Antibody Fv variants against a bacterial Rieske domain-containing protein

Target sequence: MPNAAFMFVKLASQSELPAEGEAKEFALGDKVICVANVNGVISAIDNVCLHRGGPLGQGTIEGDKLVCPWHGWQWDPKTGQAAHNPAAKLAIYPLKIENGEVMIEV

Starting Fv, numbered sequentially along each chain: VH: QVQLVQSGAEVKKPGASVKVSCKASGYTFTGYAMHWVRQAPGQGLEWMGRIKPRSGNTKYAPRLQDRVTMTRDTSTSTVYMELSSLRSEDTAVYYCARSKDSSLLYWGQGTTVTVSS VL: DVVMTQSPLSLPVTLGQPASISCKSSQSLGPDDGPAVLNWFQQRPGQSPRRLIYWVSILDSGVPDRFSGSGSGTDFTLKISRVEAEDVGVYYCMQFWENMFTFGQGTRLEIK

Modelled complex:
């Protein structure tokens, strides 16, 4: 079972973060994490779109939504919720930046 | 109110290039991709590509990728579409359109480009 | 590369009668448990395209409720329950795949 204090791990350096209006994929062990920058707010979610598994970090930011590049489902990167159905939800990962490092809680 | 205002009509000879502009207002310019769609006389709509305004990253339709270039100027909230090596079949109305809902909700008024000898 | 095929390409309709336009994709646009990203546009003579419907069935603001969309997988339909004179124009479906859009060929609706 994860403990919050022991489950924050380094994902990337701060310099690797996506620019405002962009999303990017990051590997973490067997997982791929999507990091999105919406209006300066950095969010981390599962990279695998629930539709058909499309790679969300290769998608486009449209306003405050992340667009899956395959079939275009839209996700709120802050909540993990799908735009068409708020009950459809991706895992979200708490994120913090410490000493130039991006840390997420898995 | 979102507005997309395009540059005026162009008449070009085969082999030339054309550059059409689309000035955006009424929203955060860098938050939405801008697309270009063309329509030859009496024909359907053809998606040409899109540009992400913050980064300048582009995605082009495979049929056009060797001849189309899209750029933007964030200081004037303007995107540009340039089509080179023009042919008569490039005669069309060219539209810019802004994304919303993984779709194209807001459209410019269109720019007629005529390629003739 | 997804090909969108509309039928019919020409659709003469009597005022007040229903109209139906088919759009078929060369590959499935989505699973049964959520909407495909499938759009319908109307282009009146001399005008820019206007979006009517997105995500198969959601009407845009200001679009009359005589328009409806349905379908899933590869088969999608736009219906007009009672055609009015202002409905004359060309109707296009559009889909999204791999950061690219693809339009159908268009269906020209005319009053006969």
């Amino acid at each position: 079972m994860p403990n919050a204090a022991f489950m924050f791990v380094k994902l990337a350096s701060q310099s690797e973060l996506p620019a405002e209006g962009e999303a990017k994929e990051f590997a973490l062990g067997d997982k791929v994490i999507c990091v999105a920058n919406v209006n300066g707010v950095i969010s981390a979610i599962d990279n695998v779109c629930l539709h058909r598994g499309g790679p969300l970090g290769q998608g486009t930011i449209e306003g405050d939504k992340l667009v899956c590049p395959w079939h275009g489902w839209q996700w709120d990167p802050k909540t993990g919720q799908a735009a068409h159905n708020p009950a459809a939800k991706l895992a979200i990962y708490p994120l913090k930046i410490e000493n130039g490092e991006v840390m997420i809680e898995v | 109110q979102v507005q997309l205002v395009q540059s005026g009509a162009e008449v070009k000879k085969p082999g030339a290039s054309v550059k059409v502009s689309c000035k955006a207002s009424g929203y955060t310019f860098t938050g939405y991709a801008m697309h270009w769609v063309r329509q030859a006389p009496g024909q359907g709509l053809e998606w040409m590509g899109r540009i992400k305004p913050r980064s300048g990253n582009t995605k082009y339709a495979p049929r056009l990728q060797d001849r189309v270039t899209m750029t933007r100027d964030t200081s004037t909230s303007t995107v540009y579409m340039e089509l080179s090596s023009l042919r008569s079949e490039d005669t069309a109305v060219y539209y810019c359109a802004r994304s919303k809902d993984s779709s194209l909700l807001y459209w410019g008024q269109g720019t007629t480009v005529t390629v003739s000898s | 590369d997804v090909v969108m095929t509309q039928s019919p390409l020409s659709l003469p309709v009597t005022l007040g009668q229903p109209a139906s336009i088919s759009c078929k994709s060369s590959q499935s646009l989505g699973p049964d448990d959520g909407p495909a990203v499938l759009n319908w546009f109307q282009q009146r003579p001399g005008q820019s395209p206007r979006r009517l419907i997105y995500w198969v069935s959601i009407l845009d603001s200001g679009v009359p409720d005589r328009f409806s969309g349905s379908g899933s997988g590869t088969d999608f339909t736009l219906k007009i329950s009672r055609v009015e004179a202002e409905d004359v124009g060309v109707y296009y479906c559009m889909q999204f795949w791999e950061n690219m859009f693809t339009f159908g060929q268009g269906t020209r609706l005319e009053i006969k």

All structures and outcomes here were computed rather than measured.

1. The first change was heavy-chain K100→I in CDR-H3, where the lysine's backbone hydrogen-bonded to target E62. The predicted effect on binding was unfavorable, so the starting design remained the running best. No reliable pose emerged, but a branched, hydrophobic side chain may have suited this loop poorly.

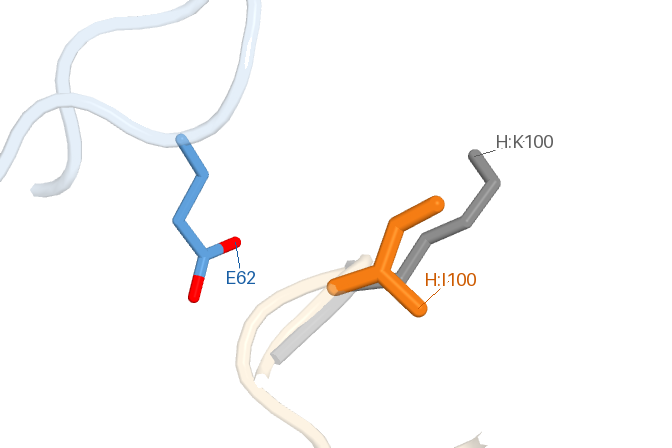
Heavy-chain K100→I beside target E62, with the old side chain gray, the new one orange and target residues blue. These views use one predicted model apiece and draw its polar contacts as dashes; a bond that most other predictions lack is treated as absent in the text.

2. Light-chain W55→N replaced a CDR-L2 tryptophan that lay against target Q74, A83 and H84. The variant was predicted to be less able to bind and was dropped. Its contacts were uncertain, though a small amide probably could not cover the surface that the indole had.

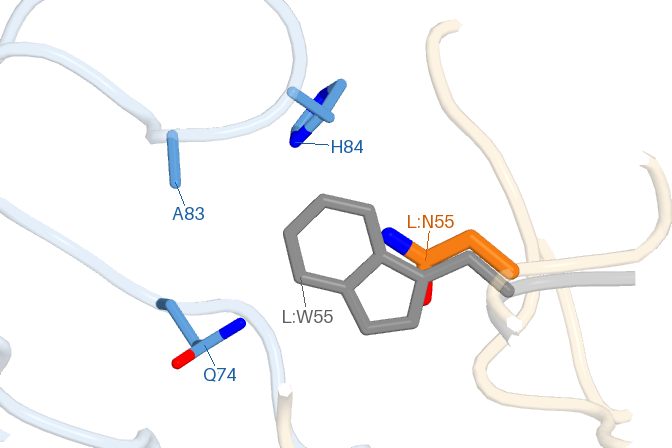
Light-chain W55→N with target Q74, A83 and H84.

3. Heavy-chain Y32→A removed a CDR-H1 ring that rested on target E62 and G63. What it did, basically, was sharply reduce predicted binding. The complex could not be modelled with confidence. Glycine leaves backbone exposed for a flat ring to cover, and alanine was presumably too short for that.

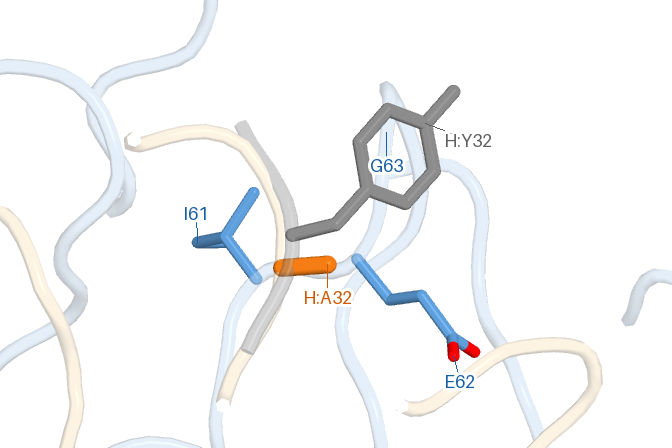
Heavy-chain Y32→A with target I61, E62 and G63.

4. Heavy-chain S103→R changed a CDR-H3 serine that only grazed target E62. Modelled with the target, the variant seemed a much weaker binder. It had no dependable pose to explain why, but arginine may have crowded the loop, outweighing any attraction to the glutamate.

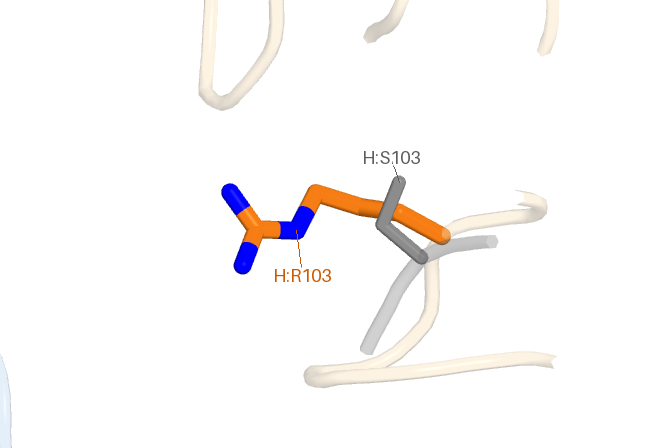
Close-up of heavy-chain S103→R.

5. Light-chain D33→Y altered a CDR-L1 aspartate in marginal contact with target W73. For predicted binding, the change was roughly neutral, and it was not kept. The tyrosine did settle against W73, so an added contact alone was not enough to improve the ranking.

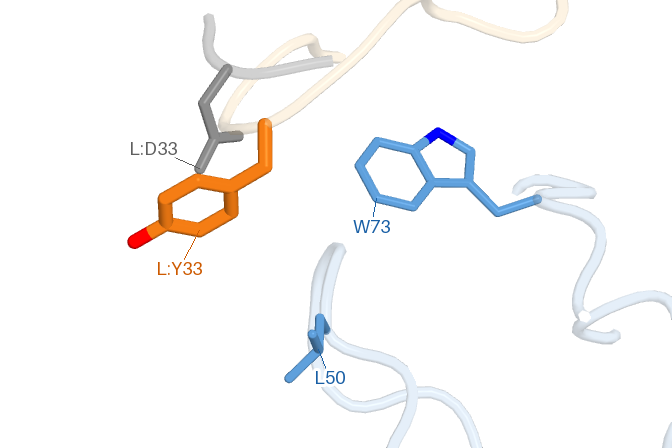
Light-chain D33→Y with target L50 and W73.

6. Light-chain F96→Y added a hydroxyl to a CDR-L3 ring nestled against target P69, W70, H71 and G72. Following this change, the target was expected to be bound about as well as by the running best, which retained phenylalanine. Tyrosine held those contacts except P69, while heavy-chain S99 lost its packing against target E62. Either ring apparently served.

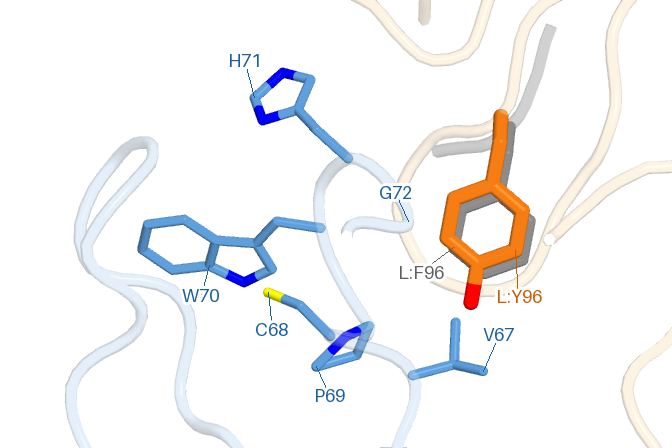
Light-chain F96→Y with target P69, W70, H71 and G72.

7. Heavy-chain K100→E reversed the charge of the lysine whose backbone bonded to target E62. The prediction showed essentially no effect, and lysine stayed. Glutamate preserved the backbone hydrogen bond, suggesting that charge mattered little here and that another flexible, polar side chain would do.

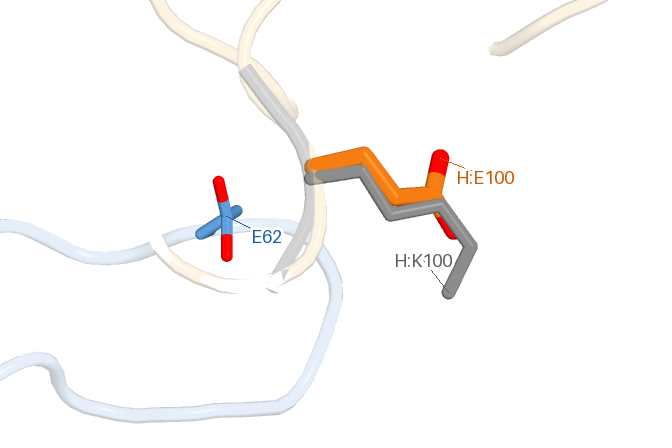
Heavy-chain K100→E with target E62.

8. Heavy-chain K100→Y put an aromatic residue at that same backbone contact with target E62. The variant was predicted to be far less able to bind, and no trustworthy pose was found. Taken with isoleucine and glutamate, this suggested that the loop tolerated flexible, polar side chains better than branched or aromatic ones.

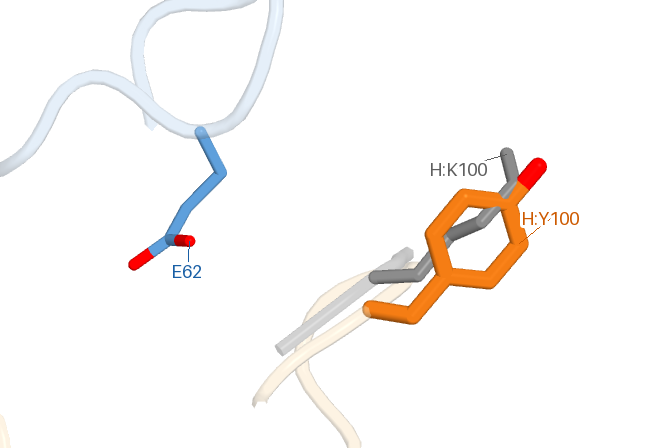
Heavy-chain K100→Y with target E62.

9. Light-chain E98→L changed a CDR-L3 glutamate that made backbone-to-backbone hydrogen bonds with target P69 and W70. It boosted predicted binding, and the variant became the running best. Leucine kept those bonds and also leaned on W70, probably because a hydrophobic side chain suited the indole better than a carboxylate did.

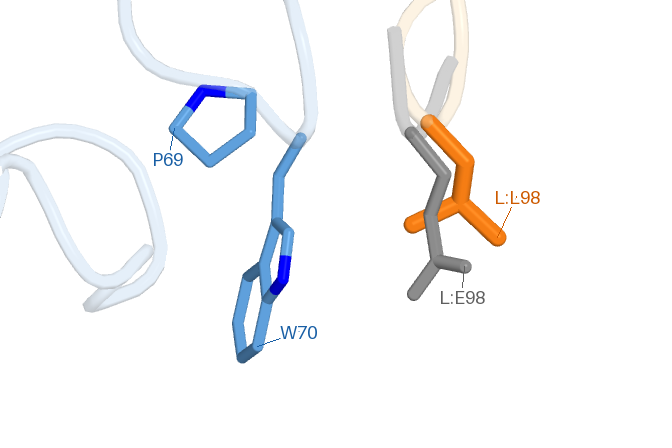
Light-chain E98→L with target P69 and W70.

10. On that new background, heavy-chain Y32→N replaced the ring covering target E62 and G63. The modelled variant appeared to be a weaker binder and was set aside. Asparagine only brushed those residues. As with alanine, the likely cause was the loss of tyrosine's broad packing surface.

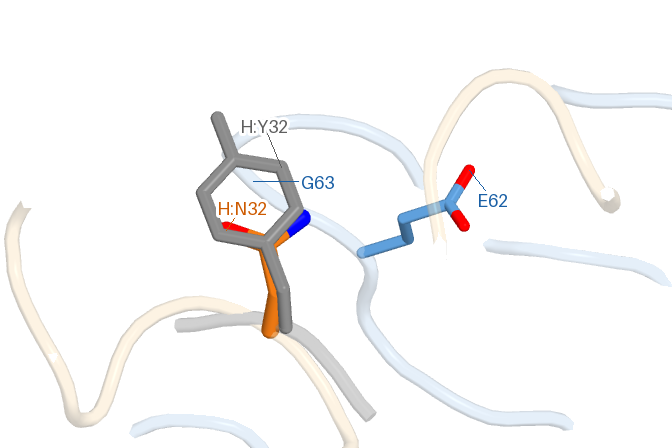
Heavy-chain Y32→N with target E62 and G63.

11. Heavy-chain D101→Y replaced a CDR-H3 aspartate whose backbone hydrogen-bonded to target E62. For computed binding, this was highly detrimental, so aspartate stayed. The pose was too uncertain to read, although a bulky ring might have distorted the loop that presented its backbone to E62.

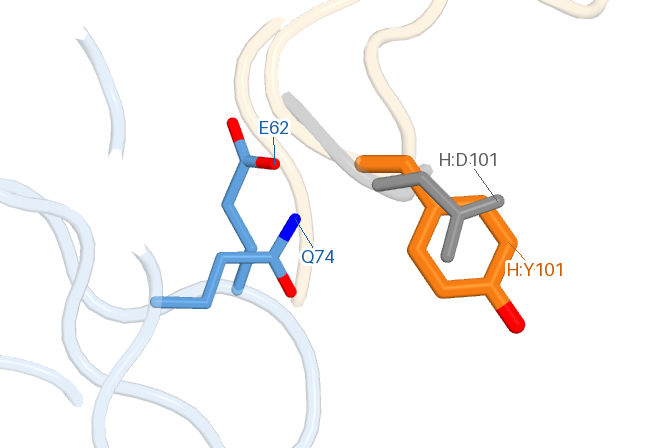
Heavy-chain D101→Y with target E62 and Q74.

12. Light-chain P35→F changed a CDR-L1 proline that sat against target W73 and H84 and made a backbone hydrogen bond to W73. Afterward, the target was expected to be bound far better than by the running best, and the change was carried forward with light-chain L98. Phenylalanine contacted the same residues without the hydrogen bond, and light-chain V37 lost its packing against target H71. The larger ring plausibly fitted this aromatic patch better, though the contacts alone did not explain so large a gain.

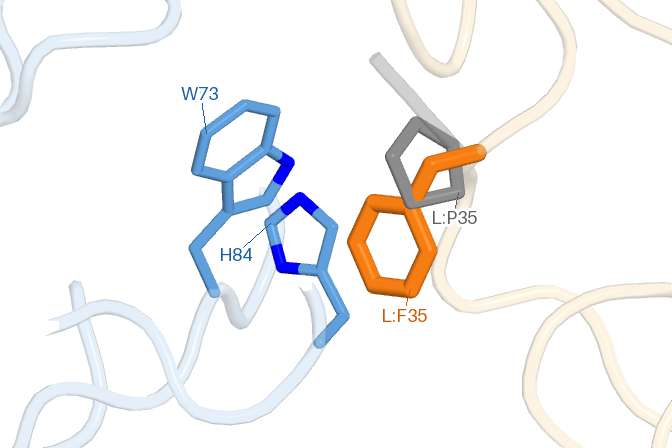
Light-chain P35→F with target W73 and H84.

13. Heavy-chain K52→L replaced a CDR-H2 lysine that formed a salt bridge with target E22 and lay against target T60. The predicted effect was favorable, and leucine joined the running best. It kept the T60 contact but gave up the salt bridge, while light-chain W55 lost its packing against target Q74. Perhaps the ion pair had not repaid the cost of stripping water from lysine, making a nonpolar neighbor for T60 preferable.

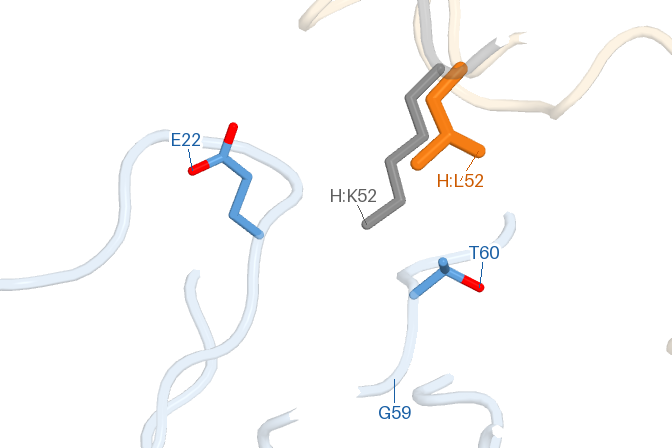
Heavy-chain K52→L with target E22, G59 and T60.

14. Heavy-chain S99→Y enlarged a CDR-H3 serine that hydrogen-bonded to target E62. The variant was predicted to be much less able to bind and was dropped. Tyrosine pressed against E62 without that bond. Heavy-chain K100 and D101 lost their backbone bonds to E62, as did heavy-chain R54 its bond to the backbone of target E20. New backbone bonds, from heavy-chain A33 to E62 and light-chain F35 to target W73, did not compensate. The ring probably crowded the network around E62.

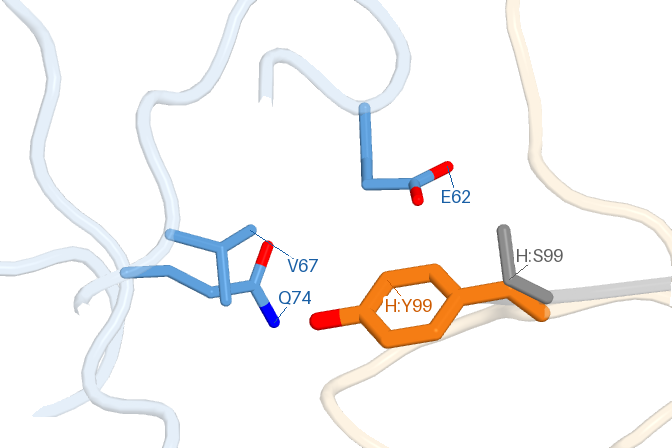
Heavy-chain S99→Y with target E62, V67 and Q74.

15. Light-chain W97→P removed a CDR-L3 indole resting on target W70 and H71. It greatly reduced predicted binding, so tryptophan stayed. Proline scarcely reached W70. Light-chain F96 traded target P69 and W70 for V67, and light-chain L98 lost its backbone bond to P69. Proline likely both removed packing surface and reshaped the loop.

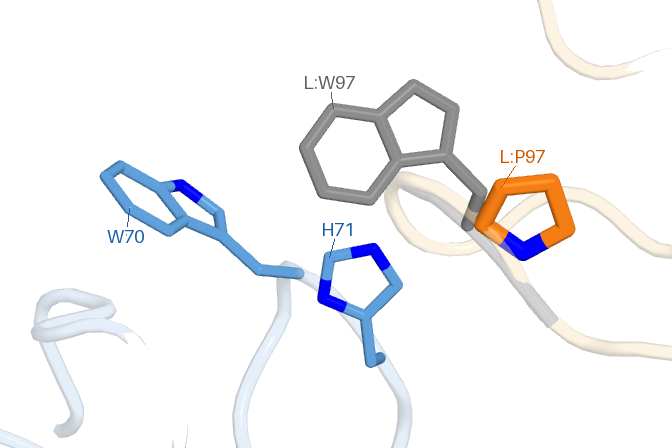
Light-chain W97→P with target W70 and H71.

The best design overall combined light-chain E98→L, light-chain P35→F and heavy-chain K52→L. It ranked far above the start in predicted binding, with a confidently modelled interface.

Final sequence: VH: QVQLVQSGAEVKKPGASVKVSCKASGYTFTGYAMHWVRQAPGQGLEWMGRILPRSGNTKYAPRLQDRVTMTRDTSTSTVYMELSSLRSEDTAVYYCARSKDSSLLYWGQGTTVTVSS VL: DVVMTQSPLSLPVTLGQPASISCKSSQSLGPDDGFAVLNWFQQRPGQSPRRLIYWVSILDSGVPDRFSGSGSGTDFTLKISRVEAEDVGVYYCMQFWLNMFTFGQGTRLEIK

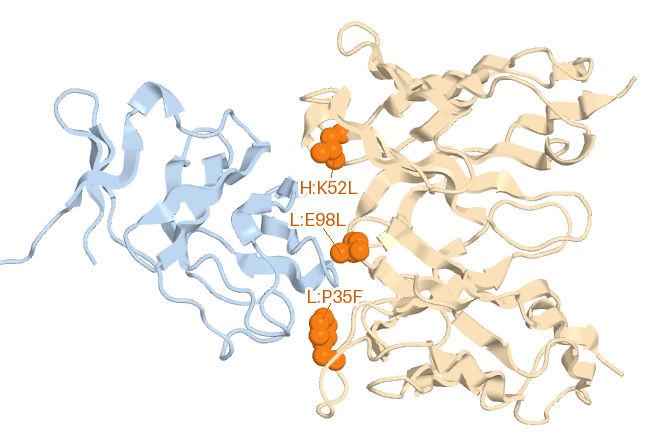
The final complex, with the target pale blue, the binder pale orange and side chains that differ from the start as orange spheres.

Overall, the predictions favored aromatic and hydrophobic light-chain residues against target P69 through W73 and H84. That meant phenylalanine at 35, tryptophan at 55 and 97, phenylalanine or tyrosine at 96, and leucine at 98, with the CDR-L3 backbone bonds to target P69 and W70 intact.

On the heavy chain, they favored tyrosine at 32 over target E62 and G63, leucine at 52 against target T60, and polar residues at 99 through 102 hydrogen-bonding to E62, largely through backbone. Small serine suited 99, aspartate suited 101, and lysine or glutamate served at 100. Heavy-chain R54 kept a salt bridge with target E20 but was never varied.

The predictions disfavored shrinking the aromatics at heavy-chain 32 or light-chain 55, and placing proline at light-chain 97. In CDR-H3, they weighed against tyrosine at 99, 100 or 101, isoleucine at 100 and arginine at 103.